Engineer: The target is a LytTR family transcriptional regulator from Erysipelothrix: MIRVQLNIRNRNSNIRVKEILVLYQDLFNQPFTVIDSPENVDLMIADCIMKYHDPCKTILIGFDVPSYQCIQSCHHKEQILKAIRKIIDRPKYEPQEITLGKRRVVRIDVGMICVIETRGRRLSIKTATDEYLDTNTISYWQGYLEAWPFLEIYRGVLVNLCQVVTVNKDHVILKNGLKLPVARRRYQEILTKMRYLMKE

The starting design is a 79-residue minibinder: MSREVIRILRRSYNYYMRRAERLGFNPLVYRVKKIMFEAVIEYLESEDKSVEKFRRILRRKERKVRRVLRFWERVKRRR

Modelled complex:
């Protein structure tokens, strides 16, 4: 259940937004409830500037404010649907259970994995804060992580592209400051995949 | 948006979301949802609003969803 506050003064826009909320509910089984209180608001849609509103939860109609999801008008359903999705349909940040080795279960959020790299006969799986040793192959993890944007950028170095800040011909720099080598033949593939991720 | 297009999407969405939810990975659930959302957006941005146009868009998106899900279903069975 998504709690929505509507602060839309224009009557036609108010009707249109309500119709689009019903459409979103019909398409994706997402129930919405309209509330009058600012407390526990998941989504706000407004055509006027509000004091004490959260930019991360707010769609503004008829404005162009950089920190907000803004739409120019309610005529284009796709623009409103996109803005709603960007606010309410974010990946939830929950630990995912991943088995490391054959006998130990470790709860690791896949999205927090920065790099998986070869270390002797084992793999090092690094997050921003921790390191885990693992007995699987890089190829195993490439298959396991197919749904996530991981890429082998150098022999034995599998990186989460969502964690990359800087891409150079011979290295990448991650959000946590790690510097990792890049194979020359992989440079263009990294750039291409980063471009696709930015389009998301 | 016609009721038929909505019904077609809901049937496909419910089927693939149920498959993704059985695997227990939130990023997979999110990815399936995102791909299905992209089908709707591509349809709404097209000039052709026929049901047949939507069916073609949806078939392409479903192939992408199936590829992702089949890999993870095989991995789960091996464990």

How does it sit?

Analyst: All structures and outcomes here are computed predictions, unconfirmed by experiment. The binder's first helix lies against target Leu23 and Asp26 through Asn29. Its second runs along the target helix bearing Glu78, Leu81, Lys82 and Arg85 and the loop that follows. Its third reaches target Tyr144 and Trp148. Each mutant is compared with the reference, the best design so far.

Engineer: Binder Pro27, in helix 2, rests on target Gln96 and Trp148. Does Pro27Ser cost us any binding?

Analyst: No, it gains predicted binding and becomes the reference. Serine only grazes target Gln96, Tyr144, Ala147 and Trp148, so the contacts do not explain the gain.

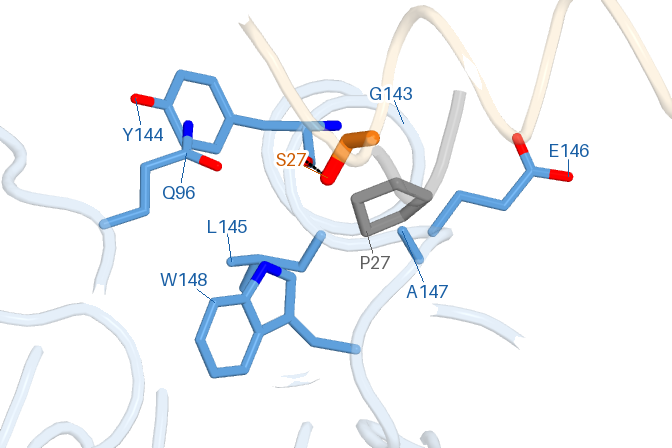
Pro27Ser near target Gln96, Tyr144, Ala147 and Trp148, with the old side chain gray, the new one orange and target residues blue. Throughout, dashed lines are the polar contacts of just the one model drawn; the description keeps to bonds found in a majority of the models.

Engineer: Neighbouring binder Asn26 now just brushes target Lys92, Glu94 and Gln96. Estimate whether Asn26Arg improves, impairs or maintains binding.

Analyst: It likely maintains predicted binding, so the reference stays. Arginine forms a salt bridge with target Glu94, but binder Tyr30 loses its hydrogen bond to target Arg85, perhaps cancelling the benefit.

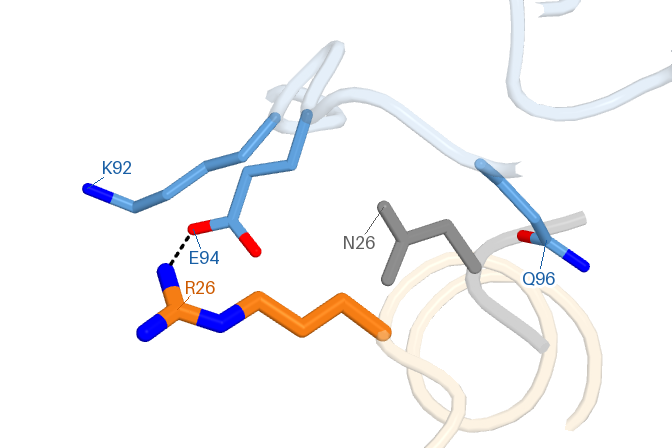
Asn26Arg beside target Lys92, Glu94 and Gln96.

Engineer: Binder loop residue Phe25 grazes target Gln96. In helix 2, Val40 touches target Leu27, while Glu45 touches target Glu78 and pairs with Lys82. Evaluate Phe25Gln, Val40Ile and Glu45Asn together: better binder, worse or equivalent?

Analyst: A worse binder, as modelled. Ile40 keeps target Leu27, but Gln25 has no stable partner and Asn45 only brushes target Glu78. Binder Arg10 also loses its hydrogen bond to target Asn29. Removing the salt bridge may contribute, though no substitution is isolated.

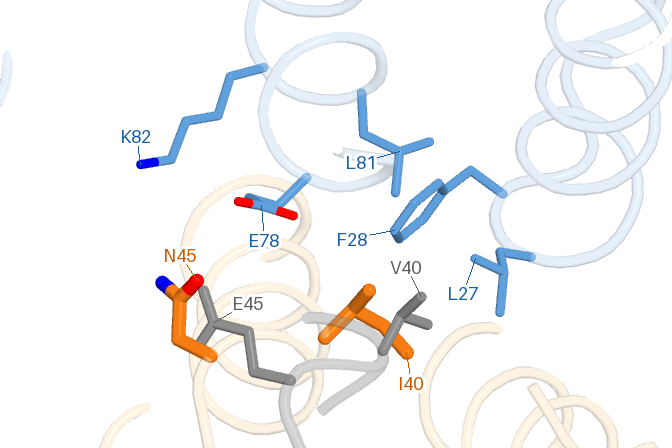
Val40Ile and Glu45Asn with target Leu27, Phe28, Glu78, Leu81 and Lys82.

Engineer: Binder Lys33, in helix 2, forms a salt bridge with target Asp89. In helix 3, Phe71 lies against target Tyr140 and Tyr144, and Arg78 skims target Asn136 and Tyr140. Does the mutant with Lys33Tyr, Phe71Val and Arg78Leu bind less or more avidly than the reference?

Analyst: Far less avidly, by prediction. It cannot be placed reliably, so its contacts are unknown. Losing a charge pair and an aromatic contact together is a plausible cause.

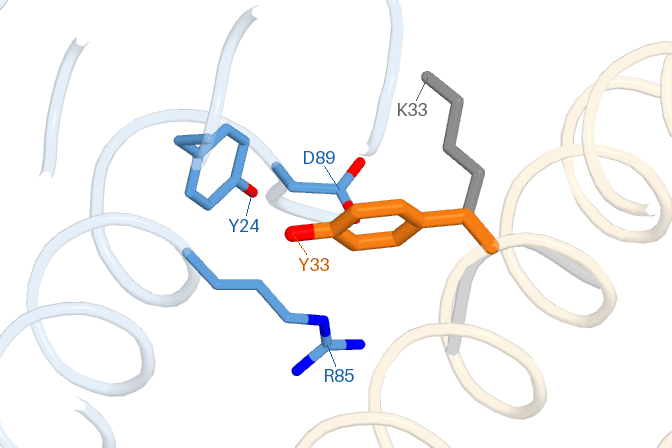
Lys33Tyr, laid onto the earlier design's pose, near target Tyr24, Arg85 and Asp89.

Engineer: Binder Met1, in the terminal loop, leans on target Leu27. Does Met1Gly cost us anything?

Analyst: Yes, predicted binding falls. Glycine makes no lasting contact, suggesting that methionine usefully covers the hydrophobic target leucine even from the chain's end.

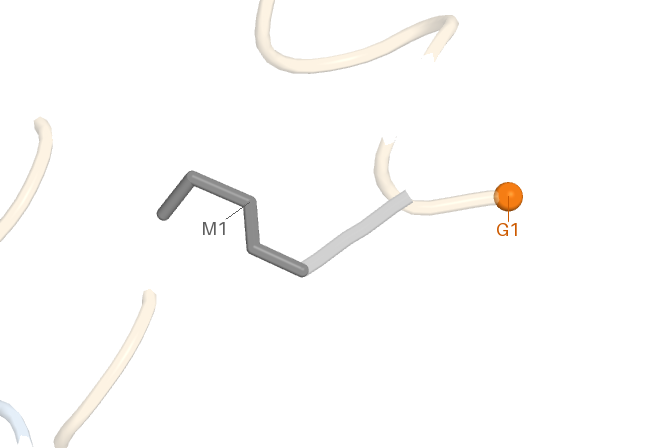
Met1Gly, with the old binder laid onto the new pose and no target residue near enough to draw.

Engineer: In binder helix 1, Leu9 touches target Leu27 and Phe28. Binder Arg10 lies against target Asp26 and Leu27, hydrogen bonding to the Asp26 backbone and to Asn29. Estimate whether Leu9Phe with Arg10Lys improves, impairs or maintains binding.

Analyst: The pair likely improves predicted binding, and both enter the reference. Phe9 meets the same two target residues with a larger surface. Lys10 keeps both hydrogen bonds and adds a salt bridge to target Asp26. Either change could be responsible.

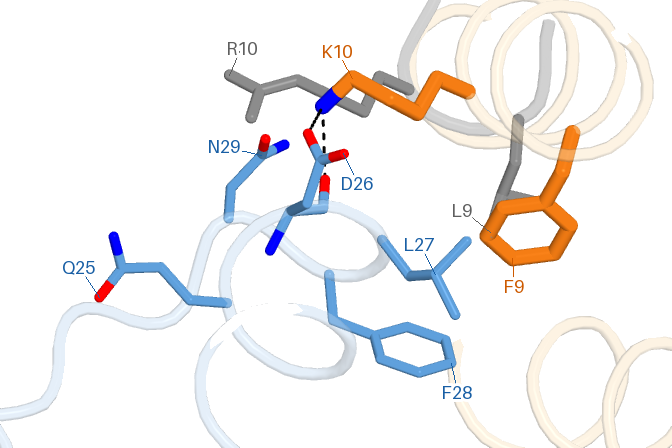
Arg10Lys and Leu9Phe beside target Asp26, Leu27, Phe28 and Asn29.

Engineer: Binder Tyr13, in helix 1, rests on target Phe28. Binder Lys34, in helix 2, grazes target Arg85, and binder Phe71 covers target Tyr140, Gly143 and Tyr144. Evaluate Tyr13Val, Lys34Trp and Phe71Val: better, worse or equivalent?

Analyst: A far worse binder in the prediction, with no dependable placement. Two aromatic rings give way to valine, which is smaller and less suited to helices, while a bulky ring arrives at position 34. Any of these could hurt.

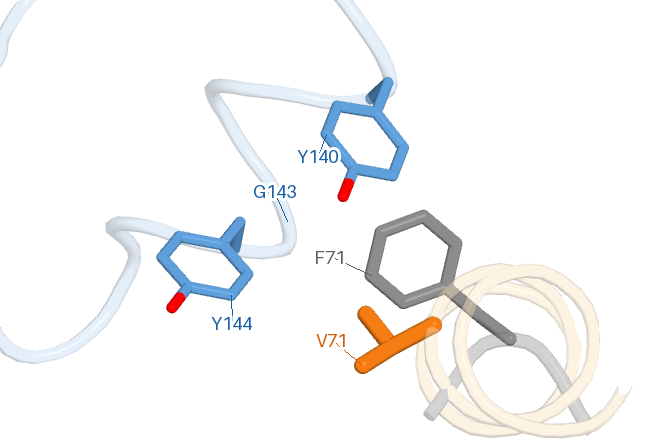
Phe71Val, laid onto the earlier design's pose, near target Tyr140, Gly143 and Tyr144.

Engineer: Binder Phe37, in helix 2, sits among target Phe28, Leu81, Lys82 and Arg85. Does Phe37His bind less or more avidly?

Analyst: It is predicted to bind far less avidly, and no trustworthy arrangement emerges. The target's ring, leucine and long side-chain stems probably form a greasy pocket that suits the smaller, polar histidine poorly.

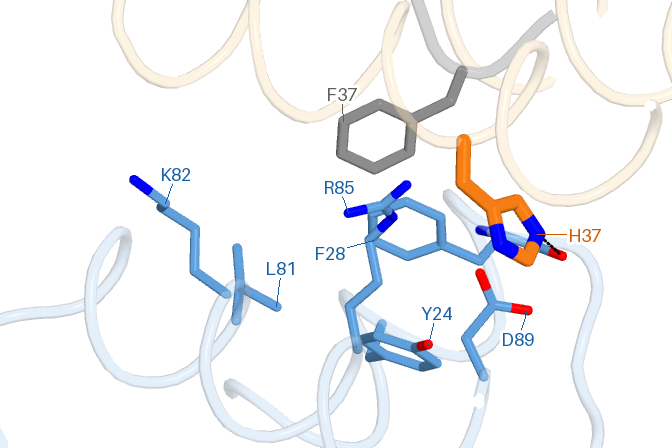
Phe37His with target Tyr24, Phe28, Leu81, Lys82 and Arg85.

Engineer: In binder helix 2, Ser27 now touches target Ala147, and Leu44 touches target Glu78. Do Ser27Met and Leu44Phe cost us binding?

Analyst: No cost; predicted binding holds, and the reference is unchanged. Met27 reaches target Ala147 and Trp148, and Phe44 meets target Leu23, Lys77 and Leu81. Binder Met1 loses target Leu23, so gains and losses may balance.

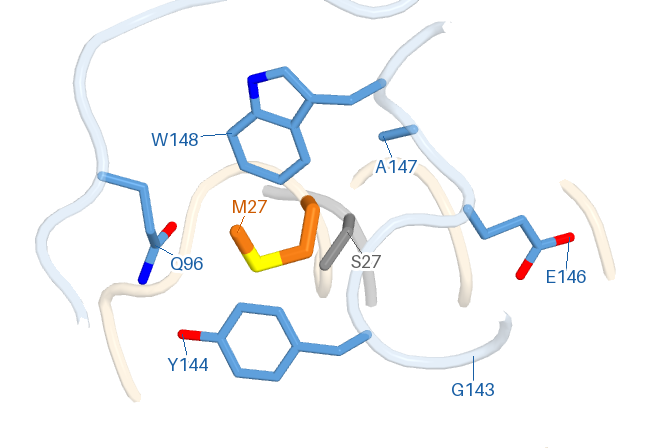
Ser27Met near target Tyr144, Glu146, Ala147 and Trp148.

Engineer: Along binder helix 2, Asn26 now hydrogen bonds to target Glu94, Leu28 has no regular partner, and Lys34 skims target Arg85. Estimate the effect on binding of Asn26Arg, Leu28Ala and Lys34Asn together.

Analyst: They likely improve predicted binding, and all three are carried forward. Arg26 pairs with target Glu94, lies against Trp148 and hydrogen bonds to the Lys92 and Ala147 backbones. Binder Asn34 bonds to target Arg85 and Glu146, while binder Ala28 stays out of contact. Binder Ser27 gains bonds to the target backbone at Tyr144 and Glu146. Asn26Arg alone was neutral earlier, so the gain probably depends on its companions or the changed background.

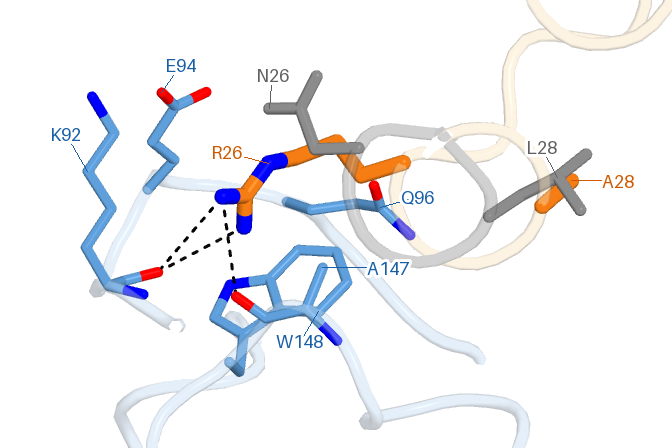
Asn26Arg and Leu28Ala with target Lys92, Glu94, Ala147 and Trp148.

Engineer: Binder Phe9 covers target Leu27 and Phe28, and binder Lys10 holds target Asp26 and Asn29. Evaluate Phe9Val with Lys10Asn: better, worse or equivalent?

Analyst: Equivalent, as computed, so the reference stands. Val9 touches only target Leu27. Asn10 gives up the salt bridge but bonds to target Asn29 and the Asp26 and Leu27 backbones. The extra hydrogen bond may compensate, and neither the ring nor the charge appears essential.

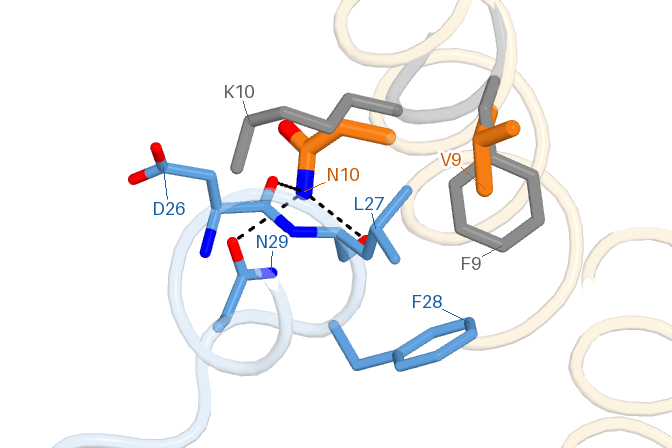
Lys10Asn and Phe9Val beside target Asp26, Leu27, Phe28 and Asn29.

Engineer: Binder Phe9 and Phe37 both touch target Phe28, with Phe37 also against target Leu81, Lys82 and Arg85. Does Phe9Ile with Phe37Tyr bind less or more avidly?

Analyst: Far less avidly, the predictions say. Ile9 merely brushes target Leu27. Tyr37 hydrogen bonds to target Tyr24 and Asp89 but leaves Leu81 and Lys82, and binder Lys10 loses both hydrogen bonds. Since position 9 tolerated valine alongside Asn10, I suspect the hydroxyl draws the ring out of place, though this pair cannot establish that.

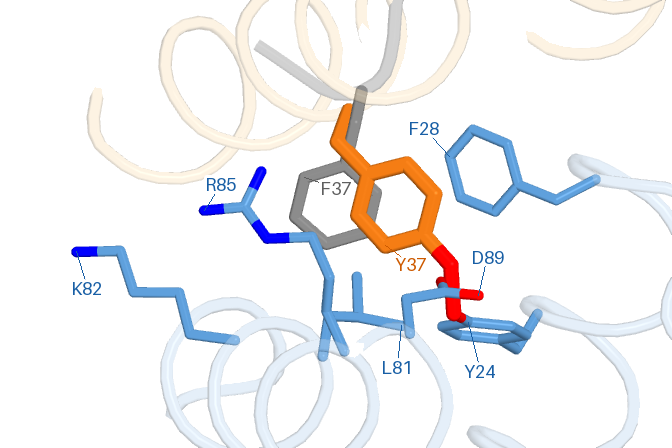
Phe37Tyr among target Tyr24, Phe28, Leu81, Lys82, Arg85 and Asp89.

Engineer: Binder Ser27 now bonds to the target backbone at Tyr144, Glu146 and Ala147. Does Ser27Met alone cost us anything?

Analyst: Yes, a great deal of predicted binding is lost. Methionine touches target Ala147 and Trp148 but has no hydroxyl, and binder Arg26 also loses its two backbone bonds. It was tolerated alongside Leu44Phe before this network formed, so serine has probably become more valuable as its neighbours changed.

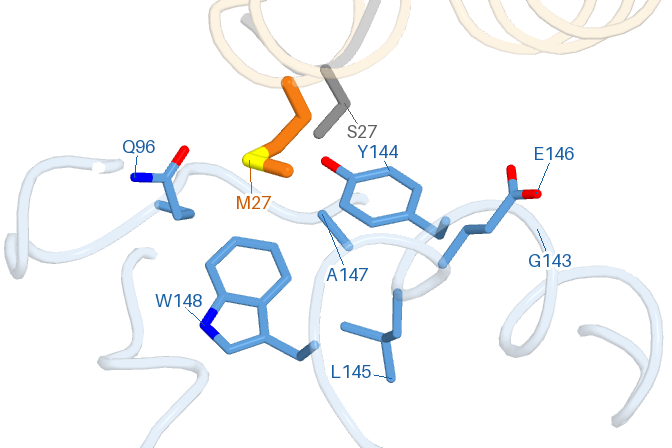
Ser27Met beside target Tyr144, Leu145, Glu146, Ala147 and Trp148.

Engineer: Binder Phe71 currently rests on target Tyr140. Estimate whether Phe71Tyr improves, impairs or maintains binding.

Analyst: It likely impairs predicted binding. Tyrosine lies on target Tyr144 instead, the binder shifts, and its Arg26 loses the bonds to target Lys92 and Ala147. Accommodating one hydroxyl in helix 3 may thus disturb helix 2.

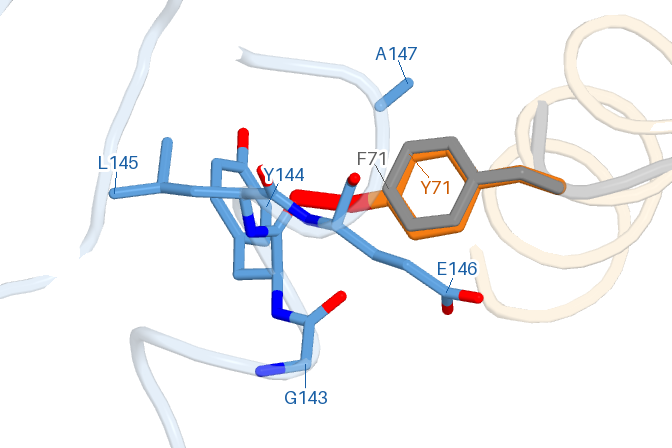
Phe71Tyr, with the old binder laid onto the new pose, near target Gly143 through Ala147.

Engineer: Binder Tyr30, in helix 2, lies against target Asp89, Pro91, Glu146 and Ala147. Evaluate Tyr30Phe: better, worse or equivalent?

Analyst: Equivalent in the prediction, so the reference keeps tyrosine. Phenylalanine retains all those partners except target Asp89, suggesting that the ring matters more than its hydroxyl.

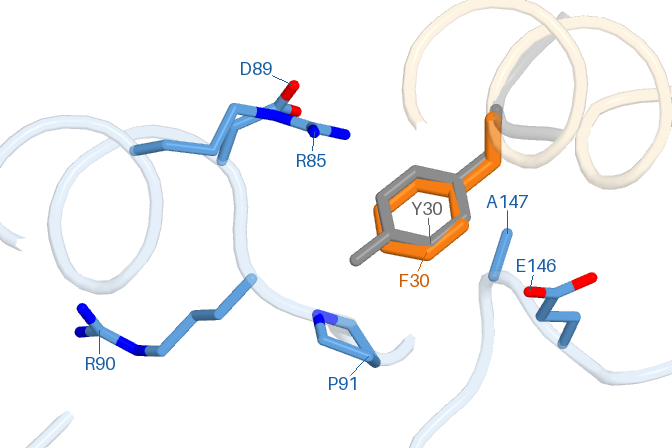
Tyr30Phe with target Asp89, Pro91, Glu146 and Ala147.

Engineer: In binder helix 2, Arg26 and Arg31 form salt bridges with target Glu94 and Glu146 respectively, and Phe37 fills its pocket. Does the mutant with Arg26Asp, Arg31His and Phe37Trp bind less or more avidly?

Analyst: Far less avidly, as modelled. Asp26 puts a negative charge beside target Glu94, and His31 touches target Glu146 without a salt bridge. Trp37 meets target Tyr24, Phe28, Leu81 and Arg85, while binder Lys10 loses its pairing with target Asp26. Poorer charge matching is a plausible cause, but tryptophan's bulk may contribute.

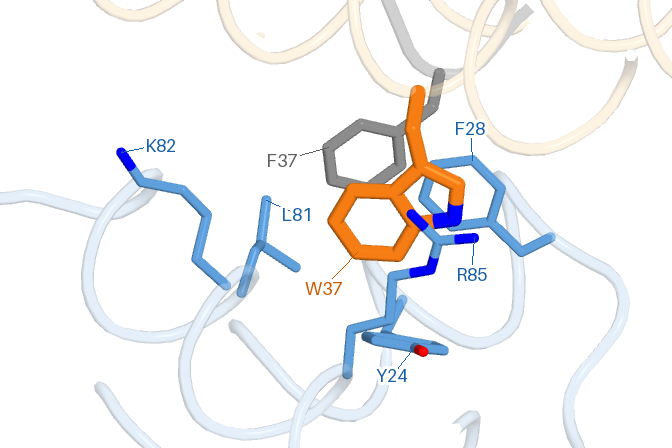
Phe37Trp among target Tyr24, Phe28, Leu81, Lys82 and Arg85.

Engineer: Which design is best overall?

Analyst: The one carrying Leu9Phe, Arg10Lys, Asn26Arg, Pro27Ser, Leu28Ala and Lys34Asn: MSREVIRIFKRSYNYYMRRAERLGFRSAVYRVKNIMFEAVIEYLESEDKSVEKFRRILRRKERKVRRVLRFWERVKRRR

It is predicted to bind far better than the start, with a confidently modelled interface.

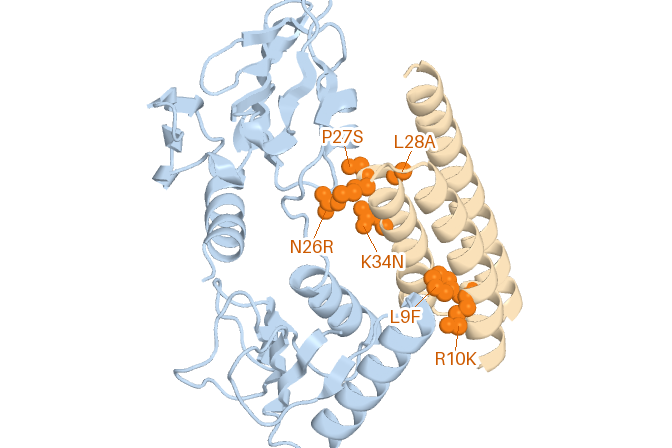
The whole final complex, with the target pale blue, the binder pale orange and side chains that differ from the start as orange spheres.

Engineer: What does this target want from a binder?

Analyst: The predictions favor phenylalanine at binder position 37, seated against target Phe28 and Leu81, with binder Met1, Ile6, Phe9, Tyr13 and Val40 covering the target's Leu23, Leu27 and Phe28 patch. They also favor a polar network on helix 2: Arg26 and Arg31 facing target Glu94 and Glu146, a small Ser27 bonding to the target backbone, and Asn34 linking target Arg85 and Glu146. Phenylalanine is preferred at binder position 71. The salt bridges from binder Lys33 and Glu45 seem worth keeping, though neither is tested alone.

There is latitude at binder positions 9 and 10, given a hydrophobic residue paired with a hydrogen bond donor, and either ring tried serves at 30. The predictions argue against histidine at 37, glycine at 1, tyrosine at 71, and methionine at 27 once the network exists. Tyrosine or tryptophan at 37, valine at 71 and aspartate at 26 are also suspect, but appear only in combinations.